The target is an adhesin from Oxalicibacterium, possibly a single domain of it.

Target sequence: MFKYLMAIPASLALLATMPAQASDITVICNVQQTTDGKPQASFKRRYEIDLEPRYFKTSVDTGKGFLGEQEGFPQDINASRIVFVDDGEIMQYYDRSNGEYFYQDVSANIEATGTCTEKTAAPKPDAVKPLPARE

Starting binder: QSKSRRYFMRNYDEILEELKERVLDEVSNPKKRKAIEKLLDKFKKKKPYNENSIIKLLFKLNAILDSEDEDEEQQ

In silico complex, binder last:
Amino acid sequence: MFKYLMAIPASLALLATMPAQASDITVICNVQQTTDGKPQASFKRRYEIDLEPRYFKTSVDTGKGFLGEQEGFPQDINASRIVFVDDGEIMQYYDRSNGEYFYQDVSANIEATGTCTEKTAAPKPDAVKPLPARE
Amino acid sequence: QSKSRRYFMRNYDEILEELKERVLDEVSNPKKRKAIEKLLDKFKKKKPYNENSIIKLLFKLNAILDSEDEDEEQQ
């Protein structure tokens, strides 16, 4: 006779899984950066952007693949621009209306500009991929 | 779910650890591995970080990776 088995709390609130969904927009920019007015580097920068709720990941390819991933929340999304950072010293945005990337860090005297290719989420995100994430 | 917001933070220290793991997994040359570890450790001590710091780090990593690796195992 086992009557104390109800001491098994099903407290398996196992790991709130983040919804694993494809980003709404993927942007790859060919970036030219200057420091102190001198050309310093050319590299690719990738953004994986969700519009609502706002979120992005970004990484850089300097010749060995995309590395150095950072994530954050776009500070603003308006009709033409996705502004990743605007804190009075650093401005960083992607302009969807003309495919332009801009970065400026005033105190470090860094400026970067670029042209980008935008890829929107496929209408059937799982046509080739494993399973649709219904939730 | 607003239980945790930490995954939305900028975390340069985590970026440096990611770089160390991913890059060293693909490099077998002992001299290159040592140079990469030294570079990353030195960079970890220099603060503050910014986007330019990370870009410079990545190009320095590329320079090590692209250096002549014709089996310089000996000293």

All structures and binding effects described here are computed predictions, not laboratory measurements.

Trial 1 introduces N50Q and L65F, and predicted affinity holds at the starting level. Binder loop position 50 only grazes target D105 with either amide, and position 65 in helix 4 rests against target K64 with either side chain. The pose shifts and adds contacts elsewhere, to no net benefit, so the starting design remains the incumbent.

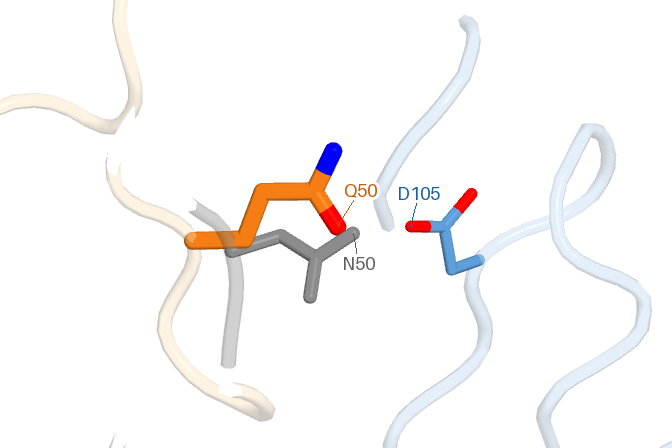
N50Q beside target D105, with the old side chain gray, the new one orange and target residues blue. Only one of the repeated predictions is pictured each time, with dashes for its possible hydrogen bonds; the text goes by what most predictions agree on, which may be fewer bonds.

Trial 2 tests I15Q, N52I and I55W; the computed verdict is severely detrimental. No reliable pose emerges. In the incumbent, I15 lies against target G68 and Q70, N52 hydrogen-bonds to target Q33 and Q40, and I55 meets target F43 and V60. Lost hydrogen bonds or crowding by tryptophan could each be responsible.

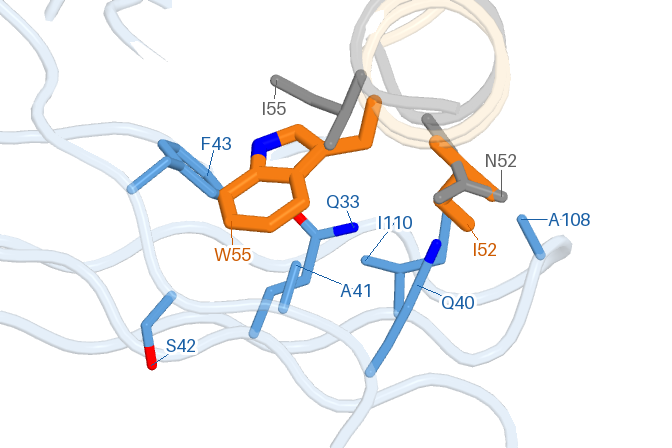
I55W and N52I, laid onto the earlier pose, near target Q33, Q40, F43 and I110.

With Y7H, Y12I and F59L in trial 3, the modelled complex seems far more loosely bound. Again the binder cannot be placed with confidence. Isoleucine cannot make Y12's hydrogen bond to target Q70, and leucine may cover target A41, F43 and T62 less fully than F59 does. Y7 only brushed target E71.

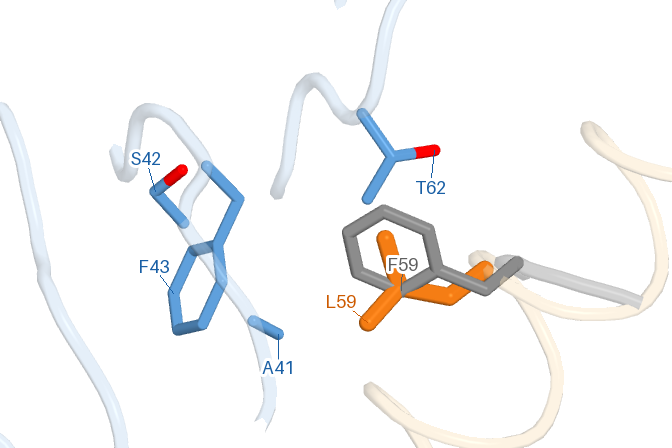
F59L with target A41, S42, F43 and T62.

Trial 4 brings R10K and I15V, and predicted affinity improves. In the binder's first loop, R10 skimmed target Q70 and E71, whereas K10 forms a salt bridge with E71. In helix 2, the smaller V15 keeps the contacts with target G68 and Q70, while binder F8 settles onto target F56. The charge pair is a plausible contributor, and both mutations enter the incumbent.

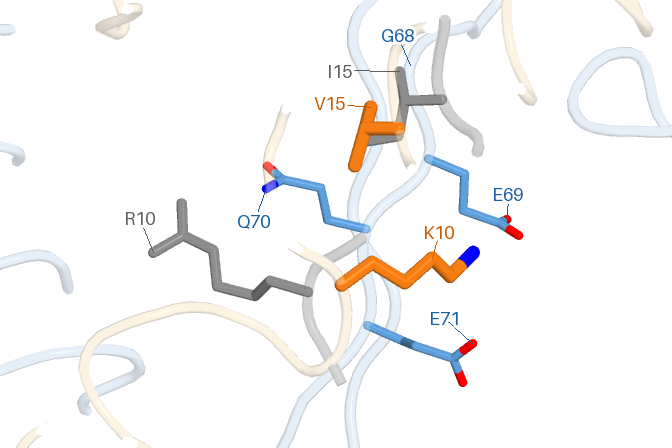
I15V and R10K beside target G68, E69, Q70 and E71.

Trial 5 evaluates M9L, L19I and F43Y; the computed verdict is beneficial. Like methionine, L9 lies against target E71 and F73 and shares a backbone hydrogen bond with E71. Binder position 19 moves from target L67 to G68, and binder position 43 stays off the interface. K10 gains a salt bridge to target E69, although binder R6 loses one to target E89. Leucine may steady the loop, but no mutation is isolated, and all three are carried forward.

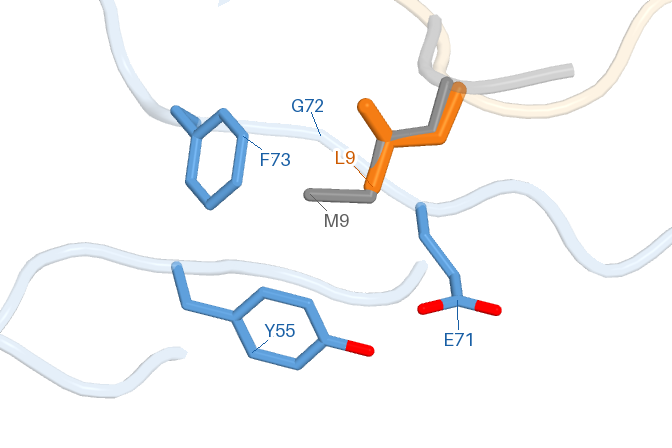
M9L among target Y55, E71, G72 and F73.

With K10L and E51W in trial 6, the modelled complex seems much more weakly bound. No dependable pose is found. K10 paired with target E69 and E71, and E51 in helix 4 with target R45. Hydrophobic replacements can form none of these salt bridges, which probably leaves the target's charges poorly matched.

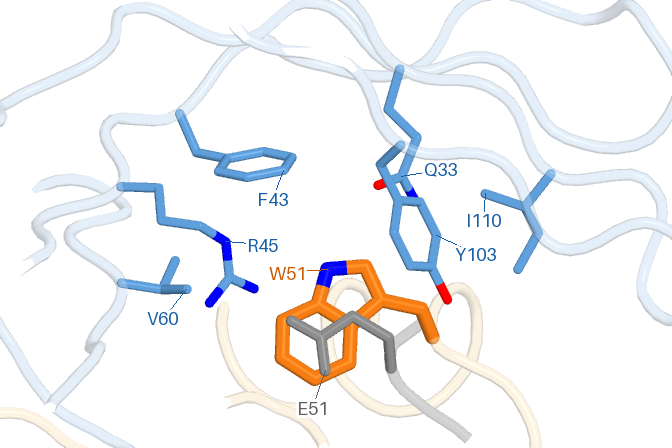
E51W, laid onto the earlier pose, near target F43, R45 and Y103.

Trial 7 applies S4F and K56Q, and predicted affinity rises. In helix 1, S4 had no steady partner and F4 just reaches target Q70, while position 56 gives up a faint contact with target Q40. These small changes explain little, so the gain may be indirect: binder Y7 now touches and hydrogen-bonds to target D87. This variant becomes the incumbent.

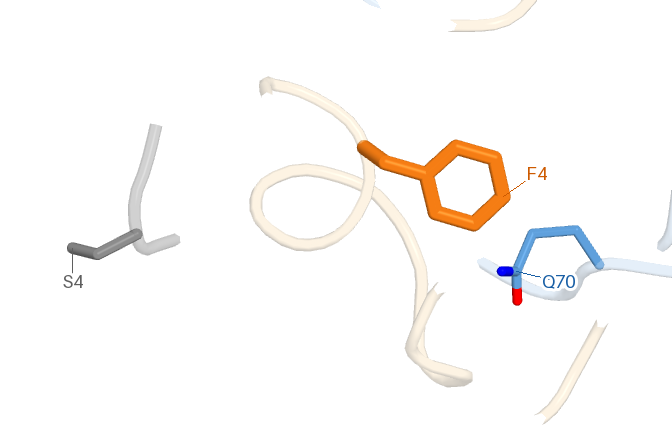
S4F near target Q70, with the old binder laid onto the new pose.

Trial 8 tests K3Y, Y7F and L58F; the computed verdict is detrimental. Binder position 3 loses its salt bridge to target E89. F7 still meets target V85 but lacks the hydroxyl that bonded to D87. F58 keeps leucine's partners, target V60, T62 and L67, so the lost polar contacts in helix 1 offer the more visible explanation.

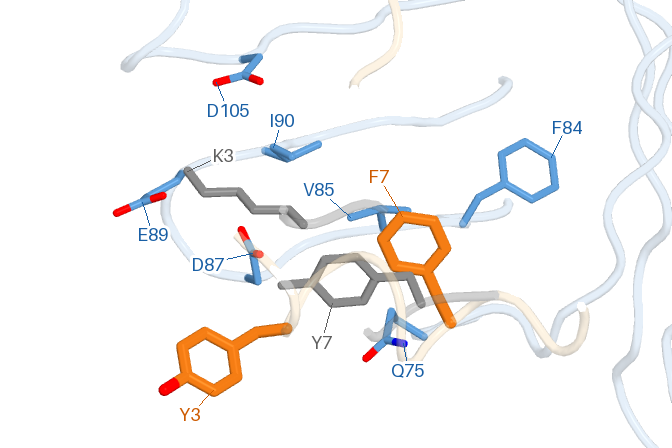
Y7F and K3Y near target V85, D87, E89 and I90.

With L9V and L58F in trial 9, the modelled complex seems far less tightly bound. Both positions keep their partners, yet binder Y7 loses its bond to target D87, and K10 its bonds to target E69. Valine branches close to the backbone and may distort the loop, or the bulkier F58 may change how the binder sits.

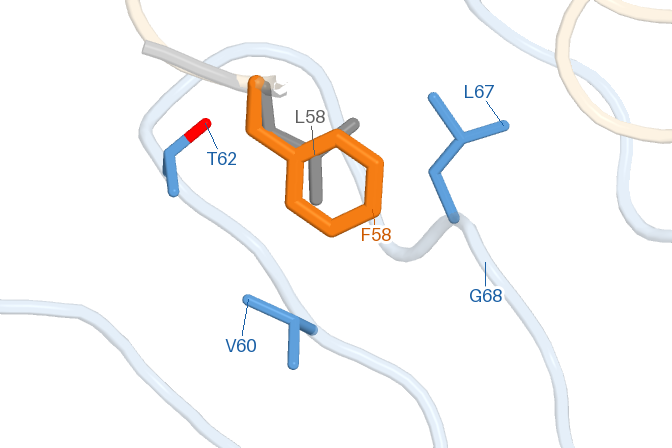
L58F against target V60, T62, L67 and G68.

Trial 10 makes F4R, F8T and I55Q, and predicted affinity falls sharply. R4 loses the light touch on target Q70, and T8 abandons target F56 and Q70. Q55 hydrogen-bonds to target Q33 and stays on F43, but leaves V60. Binder K10 also lets go of target E69. The new hydrogen bond seems a poor exchange for so much nonpolar contact.

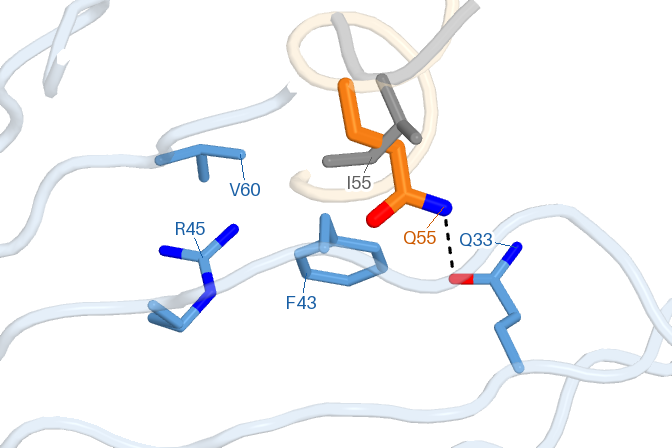
I55Q among target Q33, F43, R45 and V60.

Trial 11 examines F4W and F8P; the computed verdict is strongly detrimental. W4 finds no steady partner, and P8 merely brushes target E71 where phenylalanine covered F56 and Q70. Neighbouring binder Y7 loses target V85 and D87. The F8 ring may anchor this whole segment, although position 4 changes too.

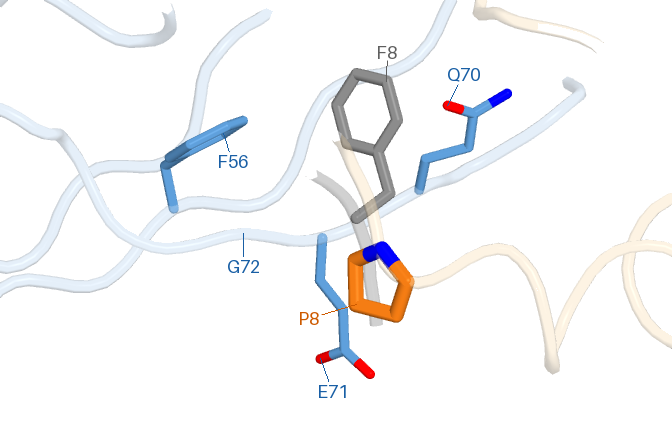
F8P near target F56, Q70, E71 and G72.

With Y7N, N52R and L65A in trial 12, the modelled complex seems more loosely bound. N7 no longer holds target V85 and D87, R52 lacks the hydrogen bonds to target Q33 and Q40, and A65 hardly reaches target K64. Binder F8 also leaves target F56, and binder E18 comes near target E69, a like charge. Any of these could contribute.

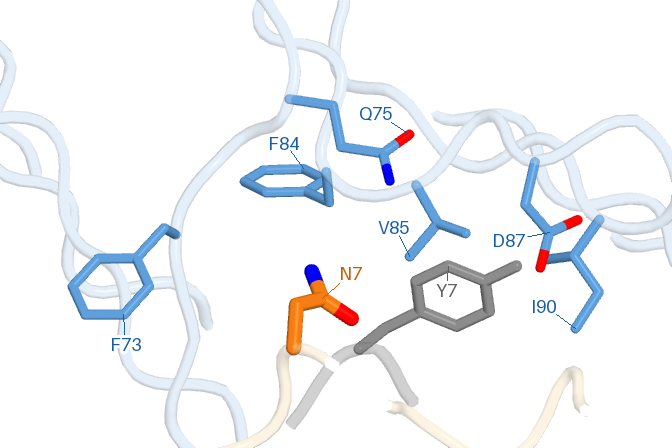
Y7N near target F73, Q75, F84, V85 and D87.

Trial 13 introduces Y7W, V23S and N52L, and predicted affinity drops steeply. W7 turns from target V85 and D87 to E71 and G72, and S23 loses a marginal contact with target L67. L52 trades hydrogen bonds for nonpolar contact with target Y103 and I110. The pose shifts and binder L9 loses target E71 and F73, suggesting that tryptophan displaces the loop.

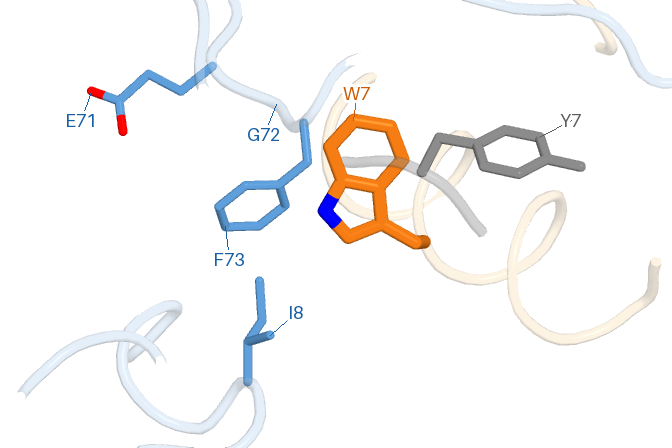
Y7W near target E71, G72 and F73, with the old binder laid onto the new pose.

Trial 14 evaluates L9T and N52L; the computed verdict is detrimental. T9 keeps the backbone bond to target E71, but its short, polar side chain no longer lies against E71 and F73. L52 still touches target I110 but cannot hydrogen-bond to Q33 or Q40. Each seems to do only part of its predecessor's job.

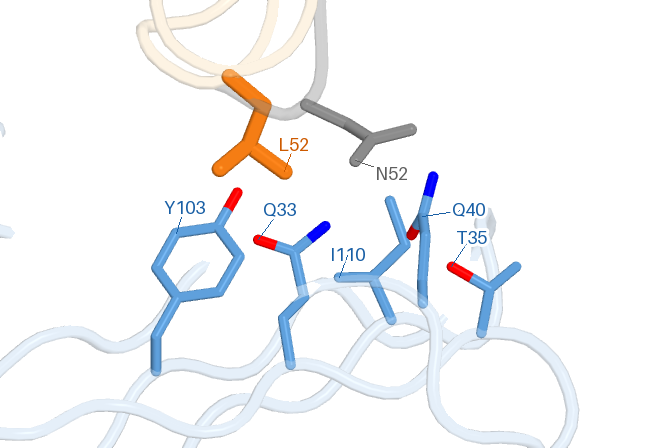
N52L among target Q33, T35, Q40, Y103 and I110.

With F4Q, F8V and L58M in trial 15, the modelled complex seems much more loosely bound. Q4 has no steady partner, V8 keeps target Q70 but misses F56, and M58 retains target V60, T62 and L67. Binder Y7 loses target D87 as well. This again suggests that position 8 needs its ring, though F4 is replaced alongside it every time.

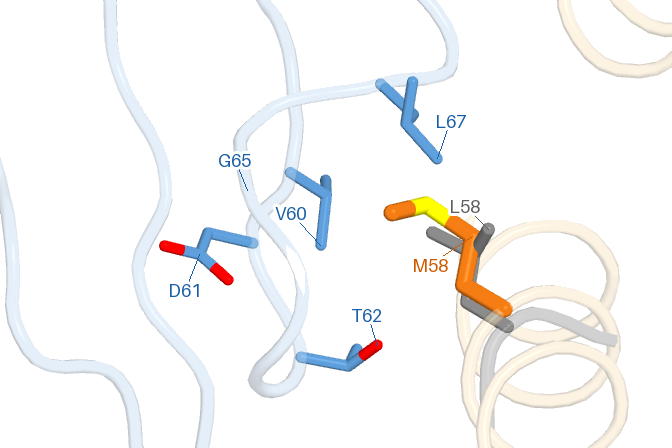
L58M with target V60, D61, T62, G65 and L67.

Trial 16 applies Y7R, N11S and L40V, and predicted affinity improves. R7 gives up target D87 but keeps V85, adds I90 and hydrogen-bonds to Q92. Arginine's long stem can lie across nonpolar residues while its tip reaches a polar partner. Binder positions 11 and 40 have no steady contact before or after, so R7 is the likeliest source of a gain that comes despite a few contacts lost elsewhere. All three mutations are kept.

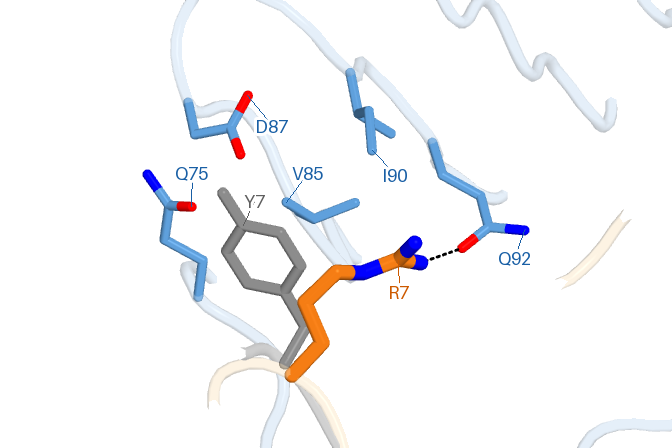
Y7R among target Q75, V85, D87, I90 and Q92.

This last incumbent is the best design overall, predicted to bind far better than the start and with a confidently modelled interface. It carries S4F, Y7R, M9L, R10K, N11S, I15V, L19I, L40V, F43Y and K56Q.

Final binder: QSKFRRRFLKSYDEVLEEIKERVLDEVSNPKKRKAIEKLVDKYKKKKPYNENSIIQLLFKLNAILDSEDEDEEQQ

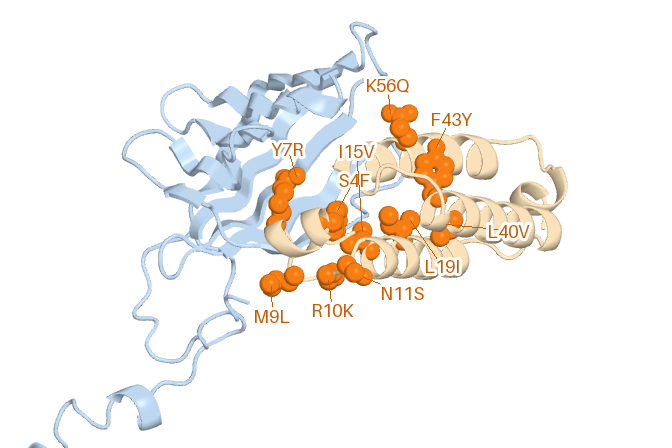
The final complex, with the target pale blue, the binder pale orange and side chains that differ from the start as orange spheres.

The predictions favor a binder that holds two areas of this target, with the caveat that mutations were always tested in groups. At the binder's N-terminal end, they favor K3 opposite target E89, F4 on target Q70, and arginine at 7 spanning target V85, I90 and Q92. The loop does best with an aromatic ring at 8 on target F56, and leucine at 9 against target E71 and F73. Lysine at 10 accompanies a gain near target E69 and E71, although its salt bridges are not among the final model's main contacts. In helix 2, aliphatic V15 and I19 lie over target G68.

In helix 4, the predictions favor the original residues. Hydrophobic I55, L58 and F59 cover target A41, F43, V60, T62 and L67. Around them, E51 and D66 pair with target R45 and K64, and N52 and N62 hydrogen-bond to target Q33 and T62. The changes to avoid, going by the predictions, are removing the ring at 8, shortening 9, putting hydrophobic side chains at 10, 51 or 52, and adding bulk or polarity to the nonpolar face of helix 4.